Target, urease subunit gamma from Nitrososphaerota: MIDIQIIIKGEKAQNSFSQKYYYPHESDEEIFFNSVQLVIARIEKKLKINLNEVLTIFLDFLVREHRKKRDIDEIKENLSKLLTHDQVLIGVPELVKKIEFSGRIDLNPKFTIVLNEPILIPEYIIKA

Starting nanobody (VHH), numbered sequentially along its chain: EVQLVESGGGLVQAGGSLRLSCVASGINLGFGYAAWYRQPPGNERDWVATIFLVYISYADSVKGRFTVSRDNAKNTLYLQMNSLEPEDTATYYCWDGRTDIWGQGTLVTVSS

Backbone model:
């Protein structure tokens, strides 16, 4: 069971929104995991991904690591290491300045994870 | 049919090295979520390493000694094990996160 609300805040306050991911049964979760594979295929082809595809990747990692009993603080740290600016469409990093994940996975206690600027700037860009 | 087949296990002296391979068939490993686990004799299966996109992580007990990599052209996941210790003795399994399929395992025995 996946029951996660994502709240996103962009660079401008009016660019905030929330999205609910609710998959109570394995058959519902299968639909989500199939969508993850489509996003991974786009990344493998070096295509840039949109905001919803970014959220899909983050949620997939969160669910998998949480189910493997990884510590929440470790999951939070590692979510910020998944994607770089060159993998996303122009404007997406400005839309995801802050992400909050809250809810529960399976019968585990509810949790909250807050990320700030979770999309990395590639090292070669930083040194320019 | 989806299969993962580990190989490269064996008997090795402490301080030695082994390279494990996990060849997938019926699926493309790609950049998907995959992992290595190990089960020491008489113990539970322990996480060893995870790979997903460019993200790689290791259990504290193997950091600096083990390296995970993949070769997508060969549809293969690798685990390079260096500076092996007797505590590394276990059956090593690869796991694909998309299919939730495990390999059959390959036994690694590290003698002192």
């Amino acid at each position: 069971m996946i029951d996660i609300q994502i709240i996103i805040k962009g660079e401008k306050a009016q660019n905030s929104f929330s999205q609910k991911y609710y998959y109570p049964h394995e058959s519902d979760e299968e639909i989500f995991f199939n969508s993850v594979q489509l996003v991974i295929a786009r990344i493998e082809k070096k295509l840039k991904i949109n905001l919803n595809e970014v959220l899909t990747i983050f949620l997939d990692f969160l669910v998998r690591e949480h189910r493997k009993k990884r510590d929440i603080d470790e999951i939070k740290e590692n979510l910020s290491k998944l994607l770089t600016h060159d993998q996303v469409l122009i404007g997406v990093p400005e839309l995801v300045k802050k992400i909050e994940f809250s809810g529960r996975i399976d019968l585990n206690p509810k949790f909250t994870i807050v990320l700030n600027e979770p999309i990395l700037i590639p090292e070669y860009i930083i040194k320019a | 049919e989806v299969q993962l087949v580990e190989s490269g296990g064996g008997l090795v002296q402490a301080g030695g090295s082994l390279r494990l391979s996990c060849v997938a068939s019926g699926i493309n490993l790609g950049f998907g979520y995959a992992a290595w686990y190990r089960q020491p004799p008489g113990n539970e299966r322990d996480w060893v390493a995870t790979i997903f996109l460019v993200y790689i992580s290791y259990a504290d007990s193997v950091k600096g000694r083990f390296t995970v990599s993949r070769d997508n052209a060969k549809n293969t996941l690798y685990l390079q094990m260096n500076s092996l210790e007797p505590e590394d003795t276990a059956t090593y399994y690869c796991w694909d996160g998309r299919t939730d399929i495990w390999g059959q395992g390959t036994l690694v025995t590290v003698s002192s």

All structures and outcomes here come from computer predictions of the binding interface, not from measurements.

## Trial 1

The first mutations were p.Leu53Phe in CDR2 and p.Gly97Leu in CDR3. Leu53 had rested against the target's Ile43 and Ile57, while the Gly97 backbone hydrogen-bonded to its Arg64. By the model, this variant was far less likely to bind than the start. No reliable pose emerged. Both replacements added bulk, so crowding was plausible at either site.

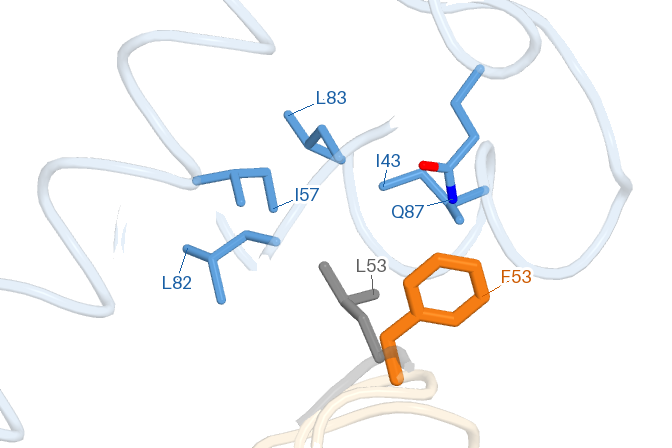
p.Leu53Phe laid onto the earlier design's pose, with the old side chain gray, the new one orange, and target residues including Ile43 and Ile57 blue. In every panel, a dashed line is a polar contact in that particular model; the text goes by what most predictions agree on, which may be fewer bonds.

## Trial 2

Next, p.Leu53Met was paired with p.Tyr33Ser in CDR1. Tyr33 had lain against the target's Phe61, Arg64 and Glu65, hydrogen-bonding to the last. The predicted chance of binding fell sharply, and the complex could not be placed with confidence. Serine probably lacked the reach to replace tyrosine, although methionine's flexible chain may also have contributed.

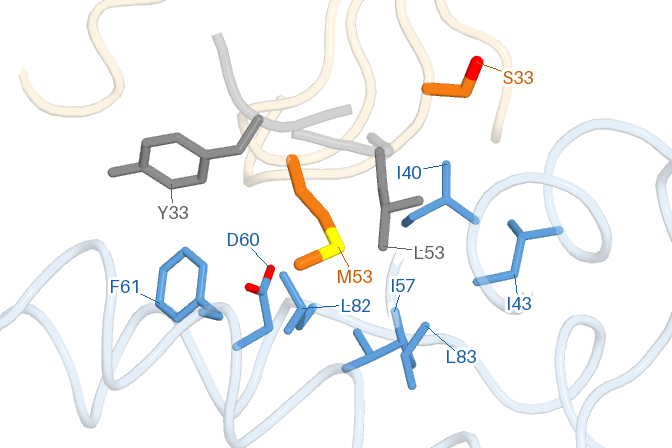
p.Leu53Met and p.Tyr33Ser, with target residues including Ile43, Ile57 and Phe61.

## Trial 3

Here p.Leu53Gln came with p.Arg98Lys, replacing a CDR3 arginine that leaned on the target's Gln37. The model judged binding much less likely and again found no convincing pose. A polar amide would be a poor partner for the target's two isoleucines, but its effect could not be separated from the lysine's.

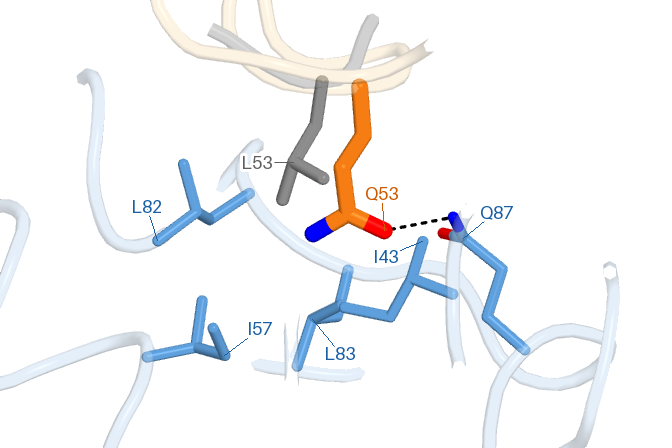
p.Leu53Gln, with the target's Ile43, Ile57 and Leu82.

## Trial 4

The mutation p.Phe52Tyr added a hydroxyl to a CDR2 ring that touched the target's Ile40, Ile57 and Phe61. This design was far more likely to bind, by the model, and became the best design so far.

Tyr52 stayed against Phe61 and hydrogen-bonded to the target's Asp60, though it eased away from the isoleucines. Elsewhere, the binder's Phe31 gained contact with Ile43, and its Tyr33 left Phe61. Tyrosine probably suited this spot because a hydrophobic patch bordered a carboxylate, and it could serve both.

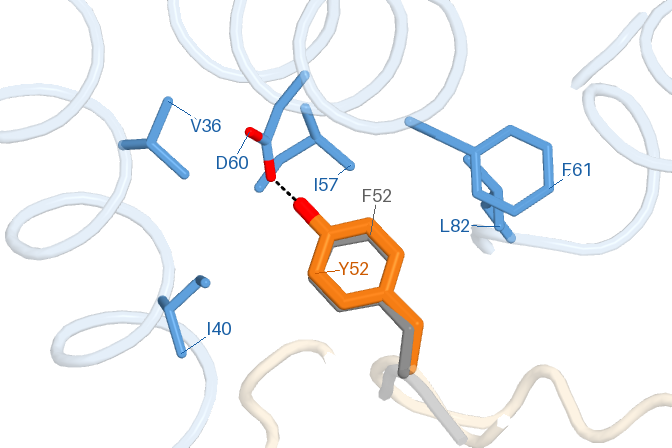
p.Phe52Tyr, with the target's Ile40, Ile57, Asp60 and Phe61.

## Trial 5

With Tyr52 in place, p.Ser57Asp and p.Arg98Phe were tried together. The binder's Ser57, in CDR2, had only grazed the target's Arg70, and Arg98 had contacted Gln37. Binding became far less likely in the prediction, with no trustworthy pose. Any attraction between the new aspartate and Arg70 was evidently not enough to support this pair.

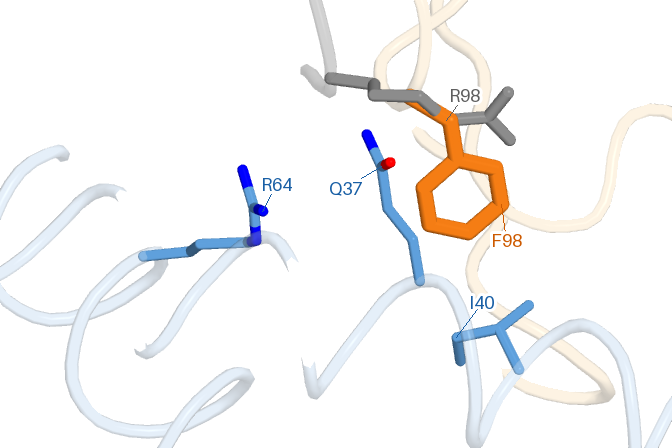
p.Arg98Phe, with the target's Gln37, Ile40 and Arg64.

## Trial 6

This time p.Arg98Phe was made alone, again changing the neighbor of the target's Gln37. Compared with the best design so far, it was much less likely to bind, by the model. No dependable pose was available to explain why. In this background, phenylalanine alone was enough to cause the drop.

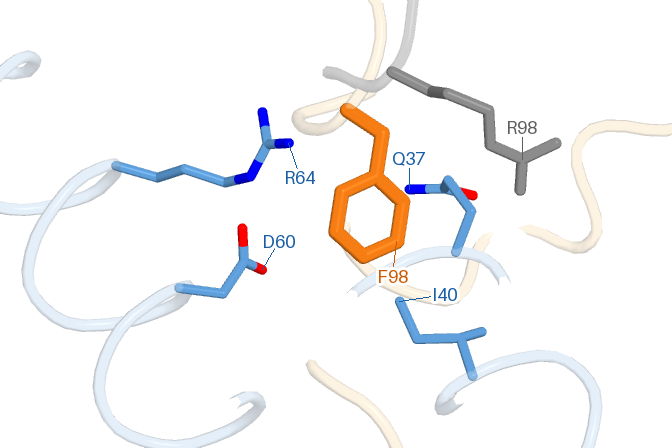
p.Arg98Phe, with the target's Gln37, Ile40, Asp60 and Arg64.

## Trial 7

The next pair was p.Phe31Leu in CDR1 and p.Val54Asn in CDR2. Phe31 had touched the target's Ile43 and Glu44, with a backbone hydrogen bond to Glu44. Val54 had just brushed the target's Lys81 and Leu82. The modelled likelihood of binding rose greatly, and both mutations were carried forward.

Leu31 kept the Glu44 interactions but lost Ile43. Asn54 settled against Leu82, hydrogen-bonded to its backbone, including a backbone-to-backbone bond, and also bonded to the target's Gln87. The binder's Tyr52 reached Leu82 too. An amide suited these polar groups at the helix end in a way valine could not, a plausible explanation, although neither mutation was tested alone.

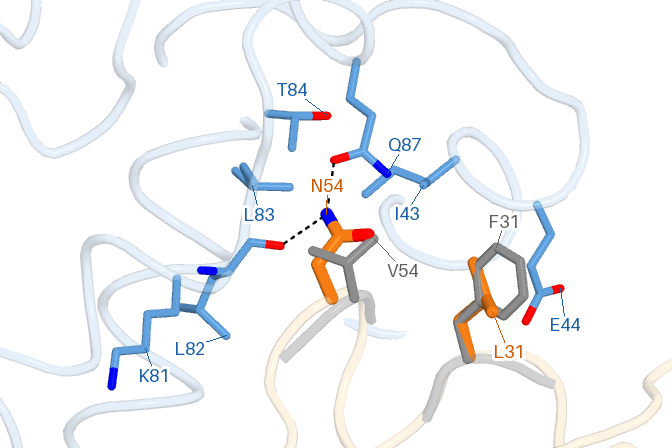
p.Val54Asn and p.Phe31Leu, with the target's Ile43, Glu44, Leu82 and Gln87.

## Trial 8

Both p.Thr50Glu and p.Tyr55Phe fell in CDR2. Thr50 had made slight contact with the target's Glu65. Tyr55 had covered the target's Phe61, Asn78, Lys81 and Leu82, hydrogen-bonding to Asn78. The model made this variant far less likely to bind.

Phe55 kept the packing without the hydrogen bond. Glu50 formed salt bridges with the target's Lys68 and Arg70, but sat close to the like-charged Glu65. The binder's Tyr33 switched its hydrogen bond from Glu65 to Lys68, and its Tyr37 lost its own bond to Lys68. Repulsion and this disturbed network may have outweighed the salt bridges.

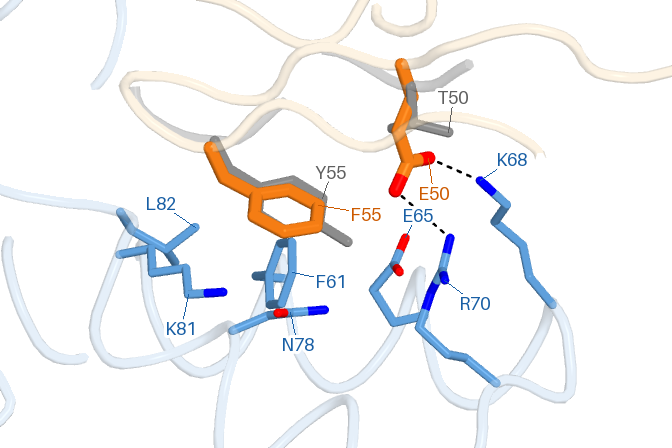
p.Tyr55Phe and p.Thr50Glu, with the target's Phe61, Glu65, Lys68, Arg70 and Asn78.

## Trial 9

This trial combined p.Tyr52His with p.Arg98Met. Tyr52 had contacted the target's Ile40, Phe61 and Leu82 and bonded to Asp60, while Arg98 by now hydrogen-bonded to Gln37. The result was less likely to bind, by the model.

His52 hardly reached any of tyrosine's partners. Met98 lay against Gln37 and Ile40 with no hydrogen bond. The smaller ring probably underfilled its site, though either change could have contributed.

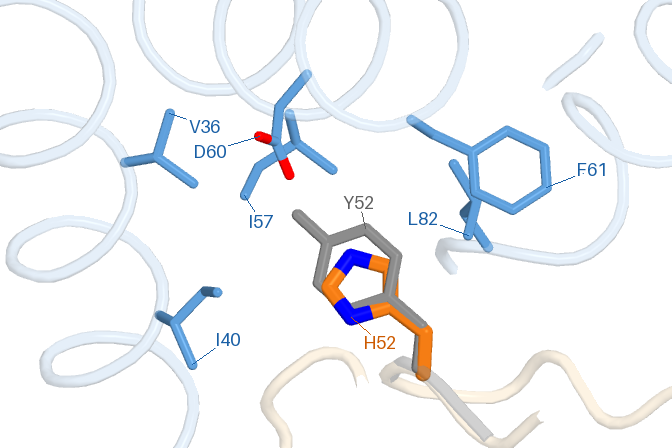
p.Tyr52His, with the target's Ile40, Asp60, Phe61 and Leu82.

## Trial 10

On its own, p.Tyr55Leu replaced the ring that lay across the target's Phe61, Asn78, Lys81 and Leu82 and bonded to Asn78. The predicted chance of binding was about the same, and Tyr55 was retained.

Leucine touched the same residues without the hydrogen bond, suggesting that hydrophobic coverage mattered most here. That also made Glu50 the stronger suspect in trial 8.

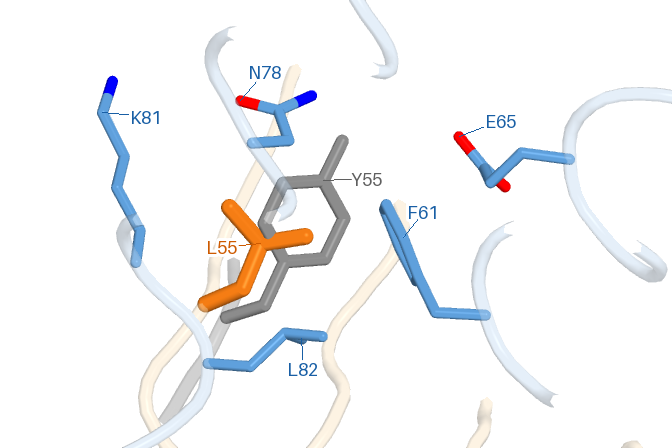
p.Tyr55Leu, with the target's Phe61, Asn78, Lys81 and Leu82.

## Trial 11

Here p.Leu53Ile accompanied p.Arg98Phe. Leu53 had sat against the target's Ile43 and Ile57, and Arg98 had touched and hydrogen-bonded to Gln37. By the model, the pair was more likely to bind, giving a new best design so far.

Ile53 kept both isoleucine contacts and added the target's Leu82 and Leu83. Phe98 lay against the target's Phe33 and Gln37. The binder's Asn28 gained a hydrogen bond to Glu44 and its Leu31 reached Ile43, while Asn54 lost its backbone-to-backbone bond. Isoleucine's branching may have fitted the hydrophobic patch better. Given trial 6, Phe98 apparently depended on context, perhaps Ile53 or the trial 7 mutations.

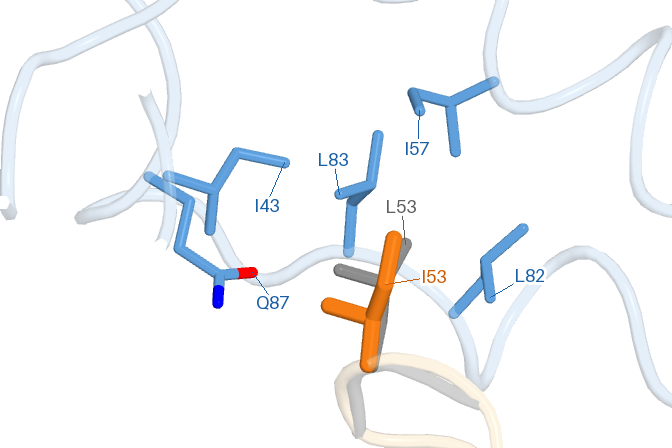
p.Leu53Ile, with the target's Ile43, Ile57, Leu82 and Leu83.

## Trial 12

Now made alone, p.Gly97Leu put a side chain on the residue whose backbone bonded to the target's Arg64. Binding was far less likely in the model.

Leu97 pressed against Arg64, but the backbone hydrogen bond disappeared. The binder's framework Trp47 also lost the target's Arg70, and Tyr55 lost a hydrogen bond it had acquired to Glu65. Glycine's small size or backbone freedom probably allowed the close approach, which would fit trial 1 too.

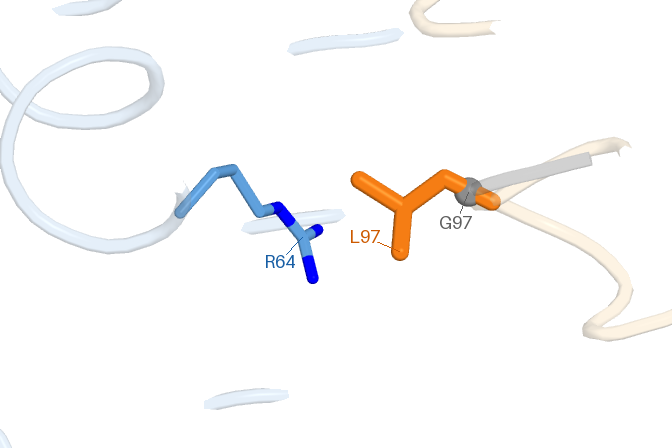
p.Gly97Leu, with the target's Arg64.

## Trial 13

In CDR1, p.Gly30Asp changed a residue that only skimmed the target's Glu44. The model rated the variant less likely to bind.

Asp30 brought a negative charge near Glu44, and the neighboring Leu31 lost its backbone hydrogen bond to that glutamate. Repulsion was the likely cause, possibly alongside reduced loop flexibility.

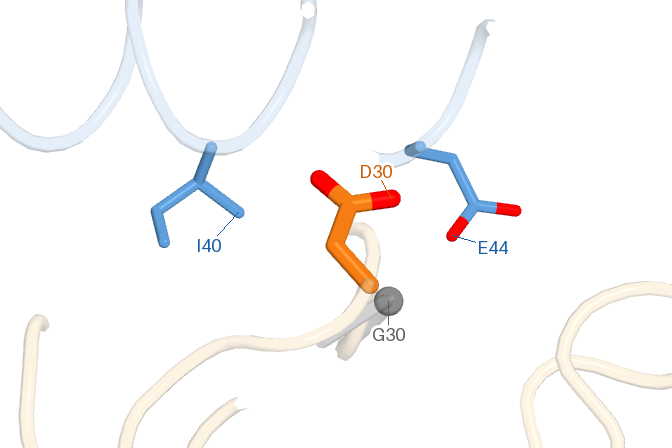
p.Gly30Asp, with the target's Ile40 and Glu44.

## Trial 14

The reversion p.Tyr52Phe was joined by p.Asn54His. Tyr52 had bonded to the target's Asp60 amid Ile40, Phe61 and Leu82, and Asn54 to Gln87 and the Leu82 backbone. The computed likelihood of binding dropped steeply, and no credible pose remained. Phenylalanine could not bond to Asp60, consistent with trial 4, and histidine may have been a poor geometric substitute for the amide.

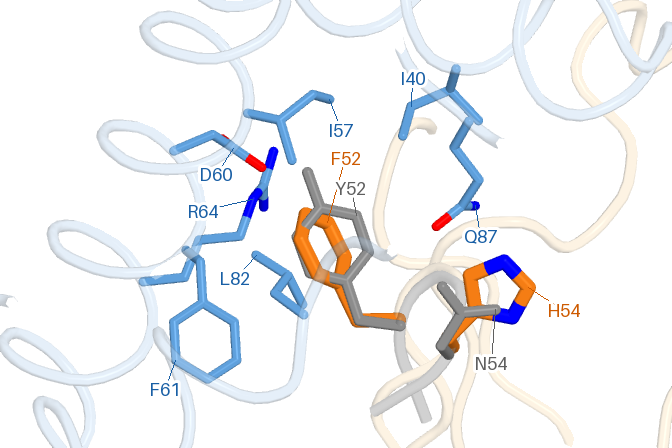
p.Tyr52Phe and p.Asn54His, with the target's Asp60, Phe61, Leu82 and Gln87.

## Trial 15

This variant carried p.Tyr55Leu and p.Phe98Tyr. Tyr55 had touched the target's Phe61, Asn78 and Leu82 and bonded to Glu65 and Asn78, while Phe98 met the target's Phe33 and Gln37. The model found it about as likely to bind as the best design so far, which stayed unchanged.

Leu55 gave up the hydrogen bonds but added the target's Lys81, and Tyr98 kept only Gln37. The binder's Tyr33 regained Phe61, while Asn28 lost Glu44 and Ile53 lost Leu82. These shifts were apparently minor or offsetting.

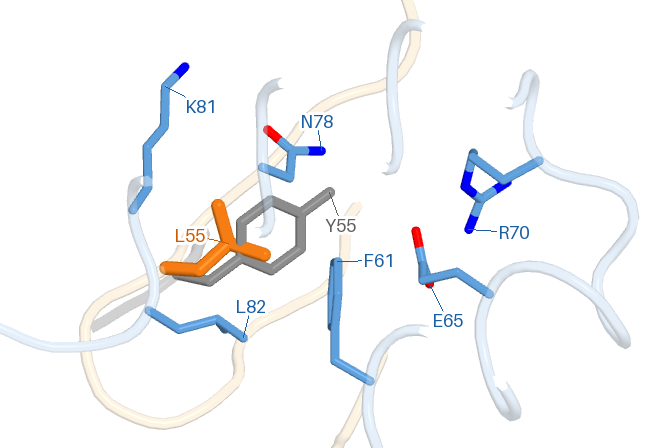
p.Tyr55Leu, with the target's Phe61, Glu65, Asn78, Lys81 and Leu82.

## Trial 16

Two small residues grew with p.Gly32Leu and p.Thr50Leu. Gly32, in CDR1, had lightly touched the target's Ile40 and Glu44, and Thr50 its Glu65. This design was much less likely to bind, by the model.

Leu32 contacted Ile40, Ile43 and Glu44, and the binder's Leu29 reached the target's Gln37, Ile40 and Ala41. Leu50 merely grazed Lys68. However, both Asn28 and Leu31 lost their hydrogen bonds to Glu44. The extra packing seemed to come at the cost of displacing CDR1, though Leu50's share was unknown.

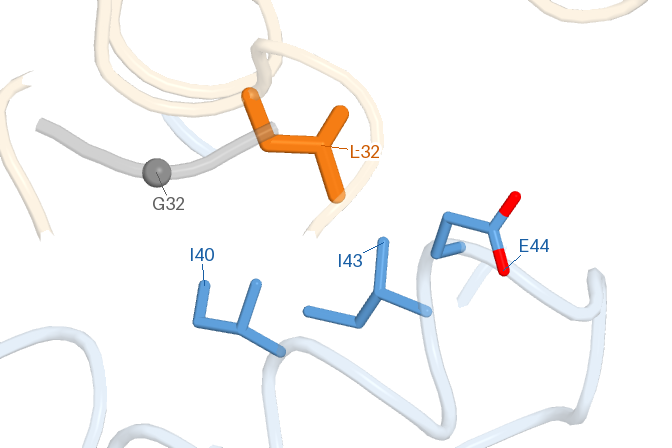
p.Gly32Leu, with the target's Ile40, Ile43 and Glu44.

## Trial 17

With p.Tyr33Asn, the binder exchanged a ring that lay against the target's Arg64 and Glu65 and hydrogen-bonded to Glu65. The model's outlook for binding worsened greatly.

Asn33 touched only Arg64. The binder's Tyr37 also lost its bond to Lys68, and Tyr55 its bond to Glu65. Like serine in trial 2, asparagine was probably too short to support this polar network.

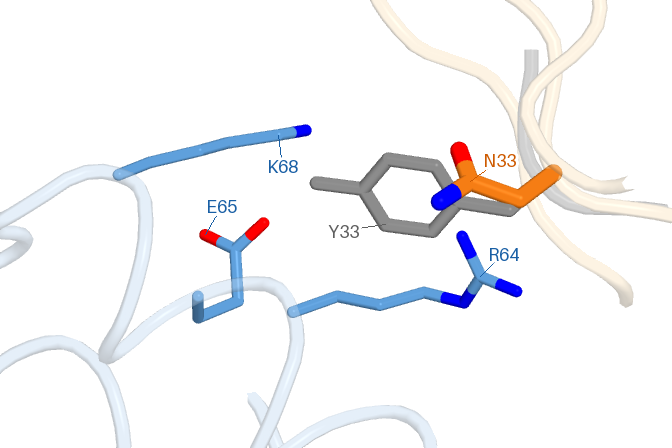
p.Tyr33Asn, with the target's Arg64, Glu65 and Lys68.

## Trial 18

Here p.Tyr55Leu was made alone in the Ile53 and Phe98 background, removing a residue that bonded to the target's Glu65 and Asn78 and touched Phe61 and Leu82. The predicted likelihood of binding hardly moved, and the mutation was not kept.

Leu55 covered Phe61, Asn78, Lys81 and Leu82. The binder's Asn54 recovered its backbone-to-backbone bond and Tyr33 regained Phe61, while Asn28 lost Glu44 and Ile53 lost Leu82. Again, the hydroxyl at position 55 appeared dispensable.

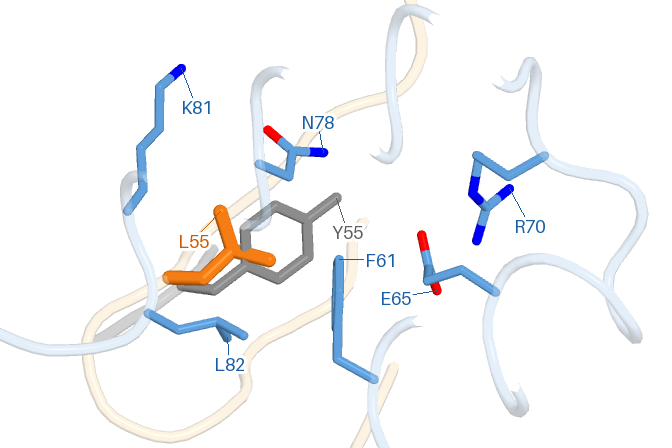
p.Tyr55Leu, with the target's Phe61, Glu65, Asn78, Lys81 and Leu82.

## What the target wanted from a binder

The best design overall came from trial 11 and carried p.Phe31Leu, p.Phe52Tyr, p.Leu53Ile, p.Val54Asn and p.Arg98Phe. By the model, it was far more likely to bind than the start, and its interface was predicted with confidence.

Final sequence: EVQLVESGGGLVQAGGSLRLSCVASGINLGLGYAAWYRQPPGNERDWVATIYINYISYADSVKGRFTVSRDNAKNTLYLQMNSLEPEDTATYYCWDGFTDIWGQGTLVTVSS

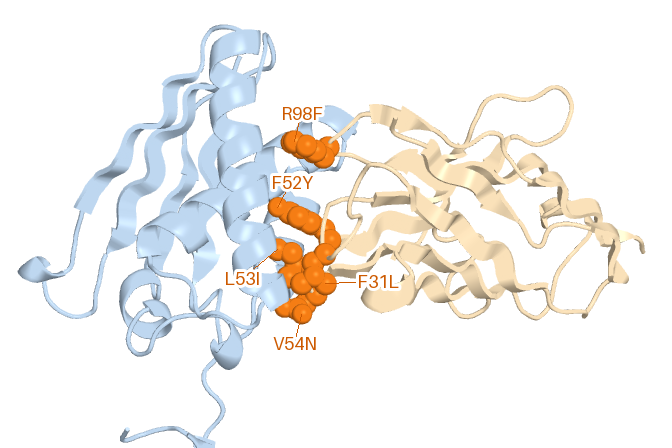
The whole final complex, with the target pale blue, the binder pale orange, and side chains that differ from the start as orange spheres.

The predictions favored a CDR2 that covered the target's hydrophobic helical surface and satisfied the polar groups at its edges. Tyrosine at binder position 52, reaching Asp60 beside Phe61, was the clearest single gain. Isoleucine at 53 fitted among Ile43, Ile57, Leu82 and Leu83, and asparagine at 54 matched Gln87 and the Leu82 backbone, although each arrived with a second mutation. Position 55 accepted tyrosine or leucine.

Around that core, the model favored the binder's Tyr33 against Glu65, Gly97 against Arg64, and a CDR1 whose Asn28 and Leu31 could hydrogen-bond to Glu44. The binder's Tyr37 and Trp95 met Lys68, and Trp47 met Arg70, but none was varied. An aromatic residue at 98, beside Gln37, was tolerated only in the later background.

The predictions argued against acidic residues near the target's Glu44 or Glu65, short side chains at binder position 33, and bulk at 97. Less certainly, they disfavored bulk at 32 and phenylalanine, methionine or glutamine at 53. Extra contacts were generally a poor trade when they displaced the hydrogen bonds to Glu44, Arg64 or Glu65.